# A nanobody against an HPt domain-containing protein

The starting design was a 125-residue nanobody (VHH) that sat against a helical surface of an HPt domain-containing protein from Gammaproteobacteria. Every structure and binding effect described here was computed, not measured.

Target sequence: MIIDRNRMRSMTKNNQKLISTVSQLFLNELPDMILNIEHAYQAANRDELANAVHRLKSGLGNFVTSDYYQEFSYIEMIARDNKPPIVPLDKWFDEWDHTKSKLDILSAELKEMAGI

Starting design: EVQLLESGGGEVQPGGSLRLSCAASGFTFSDYAMSWYRQAPGKQREWVSTISNKGNTYYAESVKGRFTISRDNAKNTLYLQMSSLRAEDTAVYYCAKPKLFGGGFGLGRPSSMYWGQGTLVTVKP

The predicted pose of the binder on its target:
Amino acid sequence: MIIDRNRMRSMTKNNQKLISTVSQLFLNELPDMILNIEHAYQAANRDELANAVHRLKSGLGNFVTSDYYQEFSYIEMIARDNKPPIVPLDKWFDEWDHTKSKLDILSAELKEMAGI
Amino acid sequence: EVQLLESGGGEVQPGGSLRLSCAASGFTFSDYAMSWYRQAPGKQREWVSTISNKGNTYYAESVKGRFTISRDNAKNTLYLQMSSLRAEDTAVYYCAKPKLFGGGFGLGRPSSMYWGQGTLVTVKP
């Protein structure tokens, strides 16, 4: 399970209209957040890469389980790479690609929960 | 069924211009990021440009400043305006749509995309 359903319901006070609104806003922004990350990767700009991952992580914070959120914290940390051992960008991409594939699952779960 | 049909390819002299079009159907076009890729003979398919559902544009470094991606959501059509064309731009150009709403925007795994048949661009001496 990628979504923390209890936290979402608590955060919105189980208001279905608010659940739907928050979910739709996130889903509308998600494509650009992924594109920004992958663009920074192609430019080999590690600071921009880490910052773009951080923005996606921040958007996920109220929706997802601690374990999934932690995957993004790790990906952000190894992207910035400001202390040894430095992770090569091709290895960073492998970690990102694995975690990114779960965003399709997240999107489906958000749509289900939002009733859209 | 998702359908993507590219057009506008042809032969052009170095320094010339072409405009590619991609007619899209079978999905809500305005909900998705859309991309152009190209494949030169004997090479891997490479990303060229992407336009997001919100209209933000992204370009490969090799085409930045020369190519402009755009979309017309009323006509369900994606465009690539190419200018200052060079020999290395010779390739089959593909229109691409991610399979899922939240993933697969063309920089990761190509298997996450729907592809058109392609249109050939040849830049001749």

Numbering is sequential along each chain and follows no antibody scheme. In the binder's CDR2, S52, N56 and Y58 hydrogen-bonded to target D32, N53 bonded to target N28, and K54 formed a salt bridge with target E29. CDR3 laid the hydrophobic L100, F101, F105 and L107 against the target, while its R109 paired with target D97. Each variant was made from the best design so far and compared with it.

1. The N56Y/Y59G variant was predicted to lose much of its affinity. Binder N56 had hydrogen-bonded to target D32, while Y59 had only grazed target H39. The variant could not be placed reliably. A bulky tyrosine may have disrupted the bonding around target D32, or glycine may have loosened the binder's backbone.

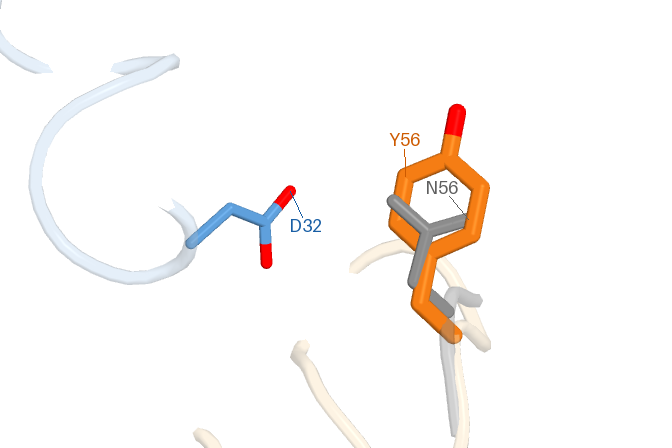
N56Y beside target D32, with the old side chain in gray, the new one in orange and the target in blue. Each close-up shows one of several predicted models, with close polar atoms joined by dashes; the description keeps to bonds found in a majority of the models.

2. L100Y/F101W made predicted binding weaker. In CDR3, L100 had rested against target D104, and F101 against target L27 and K111. The larger rings may have been hard to accommodate, though no dependable model of the complex emerged to show it.

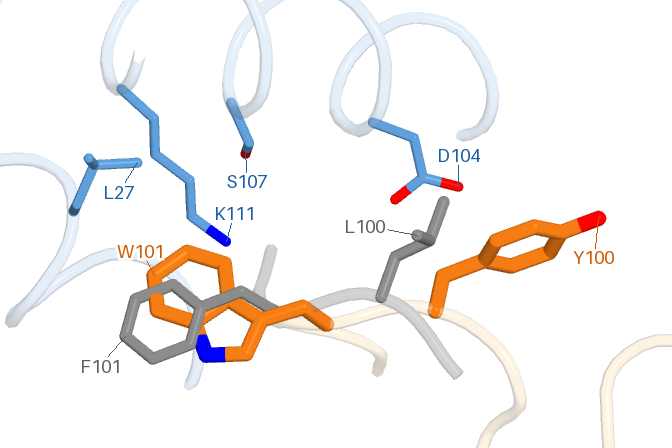
L100Y and F101W with target L27, D104, S107 and K111.

3. K54Y/G102Y was modeled next, and it appeared to impair binding severely, leaving the binder's position uncertain. Replacing binder K54 removed the charge that had paired with target E29. Binder G102 had lain just within reach of target L30 and I34, where a ring may not have fitted. Either change could have caused the loss.

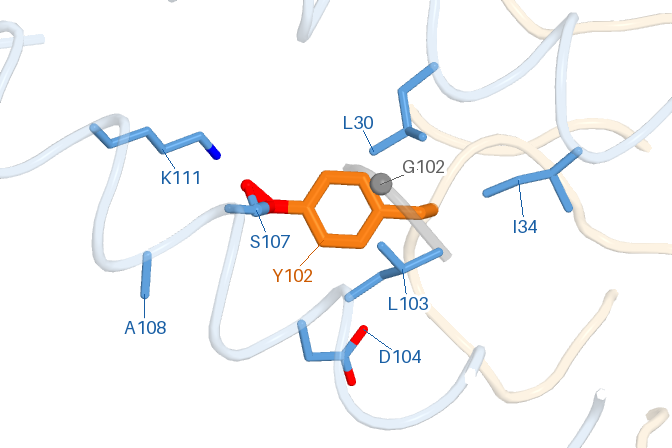
G102Y among target residues including L30, I34, L103 and D104.

4. The Y59Q/F105Y variant was predicted to gain affinity and became the best design so far. Binder Y105 kept the phenylalanine's contact with target L35 and added packing and a backbone hydrogen bond with target E38. Binder Q59, like the tyrosine before it, only brushed target H39. The new contacts offered a plausible explanation, but neither change was tested alone.

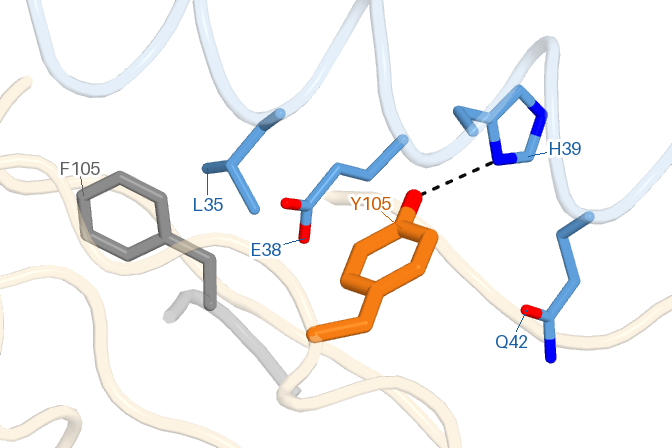
F105Y with target L35, E38, H39 and Q42, the old binder superimposed on the new pose.

5. F101L/Y105A made computed binding stronger, and both changes were kept. Binder L101 still touched target L27 and now met P31, giving up the phenylalanine's contacts with target S107 and K111 and a backbone bond to target D104. Binder A105 retained the contact with target L35 and the backbone bond to E38, suggesting that neither needed a ring. The contacts alone did not explain the gain.

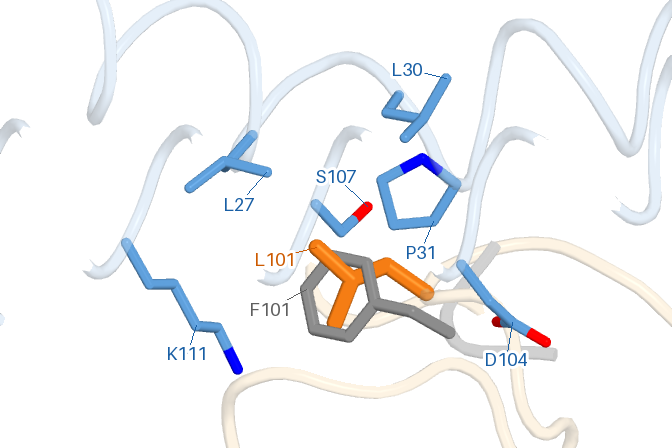
F101L with target L27, L30, P31, D104, S107 and K111.

6. When S52D/L107S was modeled, it appeared to impair binding greatly, and no reliable arrangement was found. Binder S52 had hydrogen-bonded to target D32, which an aspartate would probably repel. Binder L107 had by now settled against target Y41 and F93, and serine offered those rings much less surface.

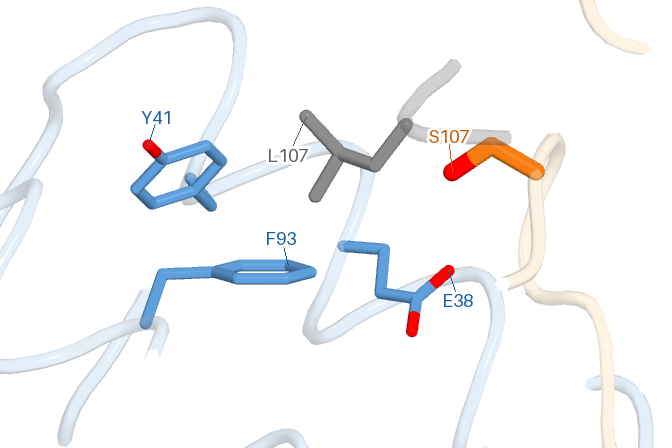
L107S with target E38, Y41 and F93, the variant superimposed on the earlier design's pose.

7. The A105F/L107T variant was predicted to lose a great deal of affinity. Binder F105 spread over target L35, E38, H39 and Q42 but lacked the backbone bond to E38, and binder T107 reached target F93 but no longer Y41. In CDR2, N53 lost its hydrogen bonds to target N28. The wider packing apparently did not make up for these losses.

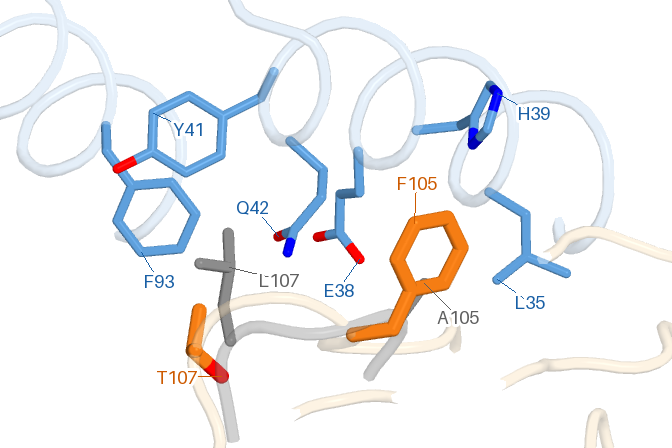
A105F and L107T with target L35, E38, H39, Y41, Q42 and F93.

8. T50S/L107H made predicted binding stronger, and the pair was carried forward. Binder S50 lay against target L35 as the threonine had. Binder H107 kept target F93 and let go of Y41, while binder A105 gained packing against target E38. Histidine may have suited an aromatic neighbor in acidic surroundings, but its effect could not be separated from that of T50S.

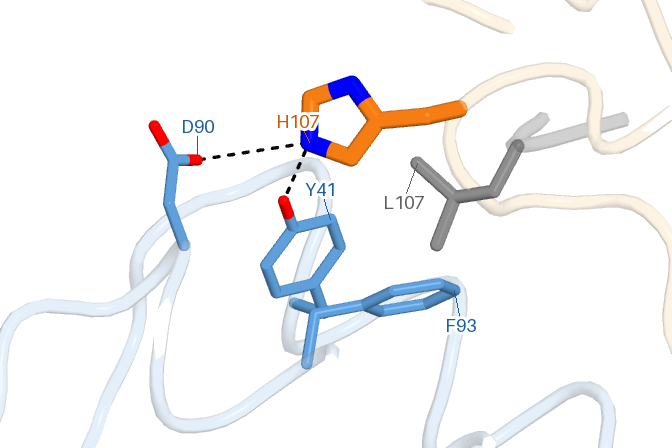
L107H with target Y41, D90 and F93.

9. Modeling G103Y/A105G suggested badly impaired binding. Binder G103 had skimmed target I34, L35, E38 and K100, whereas the tyrosine lay against target L27 and P31. Binder G105 lacked the alanine's backbone bonds to target E38 and Q42. The binder shifted, gaining backbone bonds elsewhere in CDR3 but losing the bond from its Y58 to target N36, among other contacts. Reshaping CDR3 seemed to have unsettled CDR2 as well.

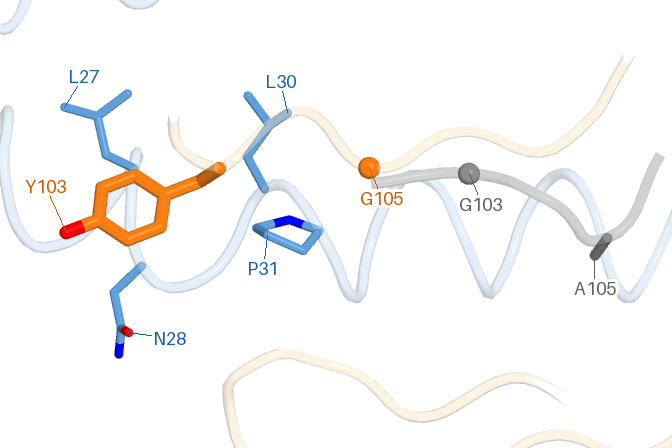
G103Y and A105G with target L27, N28, L30 and P31, the old binder superimposed on the new pose.

10. The S50E/G106N variant was expected to lose much of its affinity and had no trustworthy bound structure. Binder S50 had touched target L35, a hydrophobic spot probably ill suited to glutamate. Binder G106 had made only glancing contact with target E38, Q42 and F93, but may have allowed a loop shape that asparagine did not.

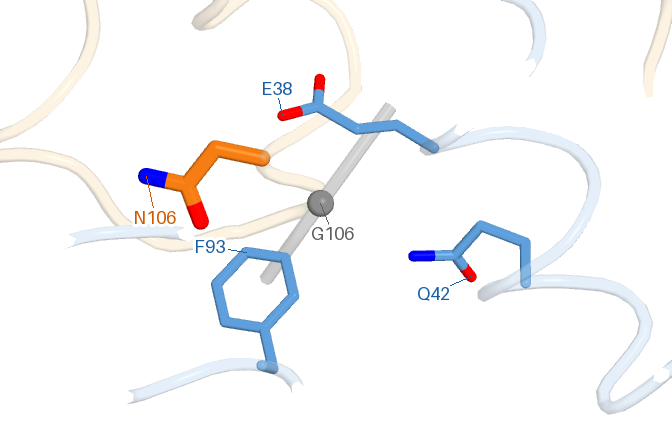
G106N with target E38, Q42 and F93.

11. N53A/H107P made modeled binding far weaker, with no clear placement of the binder. Binder N53 had bonded to both the side chain and backbone of target N28, which an alanine side chain cannot do. Proline replaced the histidine that had met target F93 and may also have strained CDR3.

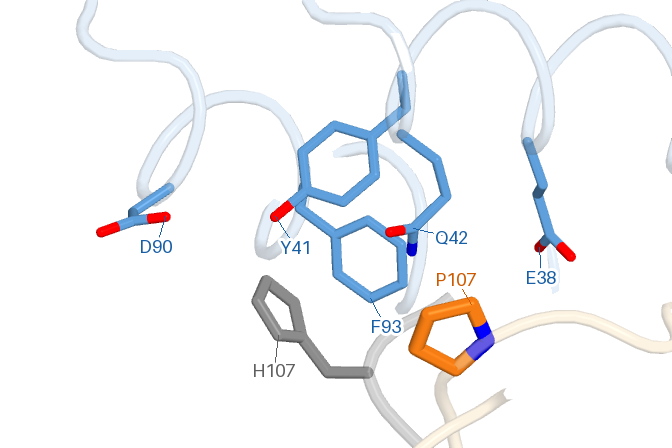
H107P with target E38, Y41, Q42, D90 and F93.

12. The next variant modeled was S50F/L100F, and it appeared to harm binding greatly. Binder S50 had sat against target L35, and binder L100 against target K100, L103 and D104. Phenylalanine may have been too large for either site, although the complex was too uncertain to locate a clash.

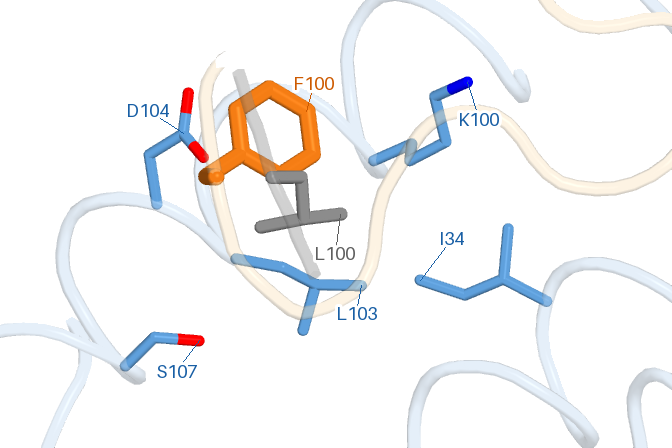
L100F with target I34, K100, L103, D104 and S107, the variant superimposed on the earlier design's pose.

13. The N56G/L100I variant was predicted to suffer a large loss of affinity and could not be positioned with confidence. Glycine removed the binder side chain that had bonded to and lain against target D32. Isoleucine, which branches nearer the backbone than leucine, may have fitted target K100, L103 and D104 less well.

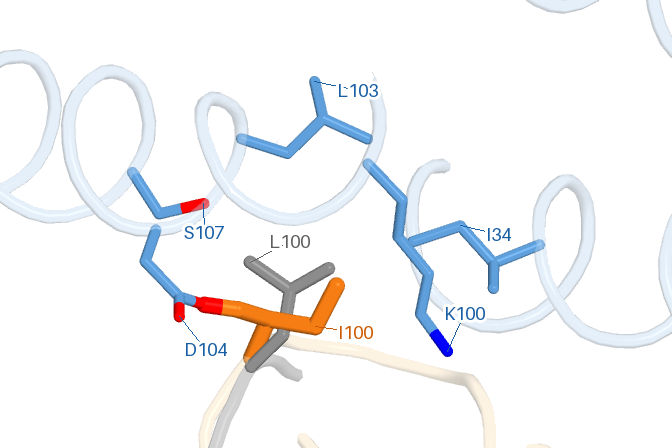
L100I with target I34, K100, L103, D104 and S107.

14. Y58D/R109K made computed binding much weaker and yielded no convincing complex. Binder Y58 had bonded to target D32 and N36 and covered L35 and H39, whereas aspartate was shorter and shared the charge of D32. Binder R109 had formed salt bridges with target D94 and D97 while touching F93. Lysine kept the charge but perhaps could not engage all three.

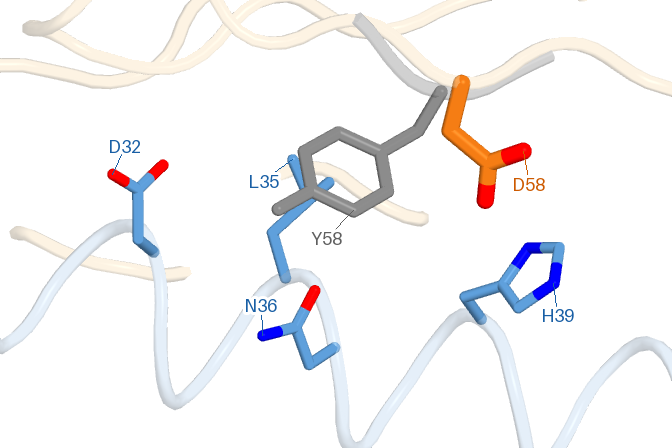
Y58D with target D32, L35, N36 and H39.

15. As modeled, G102A/G103Q appeared to impair binding sharply. Both binder glycines had touched the target only lightly. The alanine now pressed against target L103 and D104, while the glutamine added little. Binder L100 lost target L103, L101 lost target P31, and G104 lost its backbone bond to target E38. The glycines had probably helped their neighbors reach the surface.

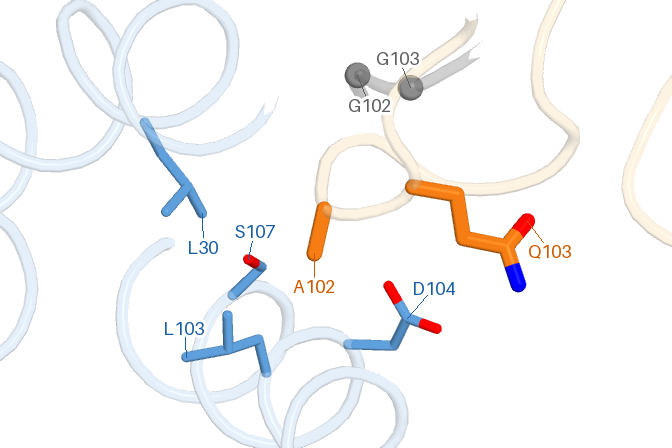
G102A and G103Q with target L30, L103, D104 and S107, the old binder superimposed on the new pose.

16. The Y58N/H107T variant was predicted to lose affinity by a wide margin. Binder N58 bonded to target Q42 and the backbone of L35 instead of D32 and N36. Binder T107 exchanged contact with target F93 for hydrogen bonds to E38. Packing was also lost at binder S50, L100 and L101, so the new bonds seemed a poor substitute for the earlier fit.

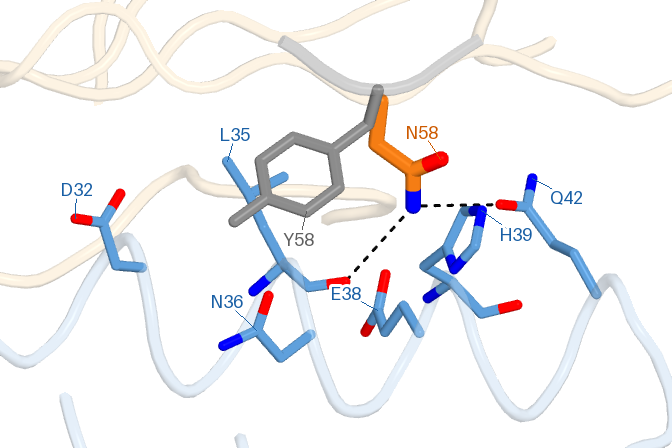
Y58N with target D32, L35, N36, E38, H39 and Q42.

17. Y58R/A105I made predicted binding far weaker, and the binding mode was left unresolved. Arginine complemented the charge of target D32, but probably could not reproduce the tyrosine's flat packing against target L35, N36 and H39. The branched isoleucine may have disturbed the backbone bonds from binder A105 to target E38 and Q42.

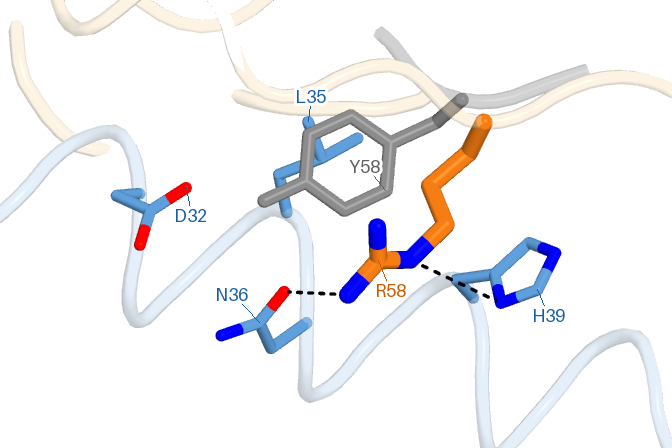
Y58R with target D32, L35, N36 and H39.

The best design overall was variant 8. It differed from the start by T50S/Y59Q/F101L/F105A/L107H and was predicted to bind far better, with a confidently modeled interface.

Final design: EVQLLESGGGEVQPGGSLRLSCAASGFTFSDYAMSWYRQAPGKQREWVSSISNKGNTYQAESVKGRFTISRDNAKNTLYLQMSSLRAEDTAVYYCAKPKLLGGGAGHGRPSSMYWGQGTLVTVKP

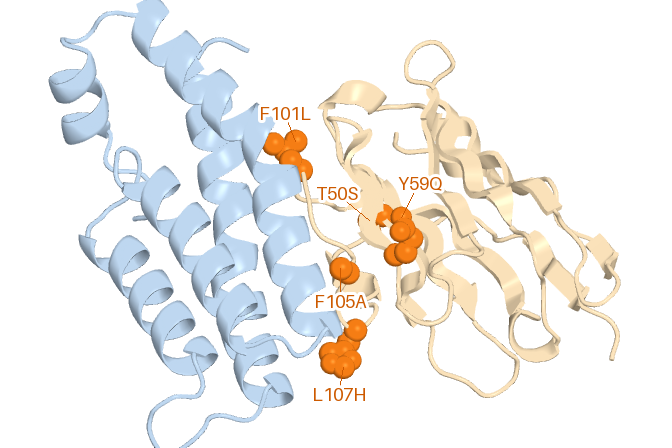
The final complex, with the target in pale blue, the binder in pale orange and the side chains that differ from the start as orange spheres.

Because changes came in pairs, preferences at single positions remained inferences. In CDR2, the predictions favored hydrogen-bond donors and a positive charge facing the acidic helix: S52 and N56 for target D32, N53 for target N28, and K54 for target E29. Binder Y58 supplied both a ring for target L35 and H39 and hydrogen bonds to D32 and N36. A small residue at binder position 50 joined A33 of CDR1 against target L35, and framework W47 covered target H39 and Q42.

In CDR3, the predictions favored leucine at 100 against target K100, L103 and D104, and leucine at 101 against target L27 and P31. Glycines at binder 102, 103, 104 and 106, with alanine at 105, appeared to let the backbone bond to target E38 and Q42. Binder H107 and R109 met target F93, with the arginine also pairing with target D94 and D97. The predictions disfavored variants that put acidic residues into CDR2, removed its bonding side chains, filled in the CDR3 glycines, or placed aromatic rings at binder positions 50 and 100.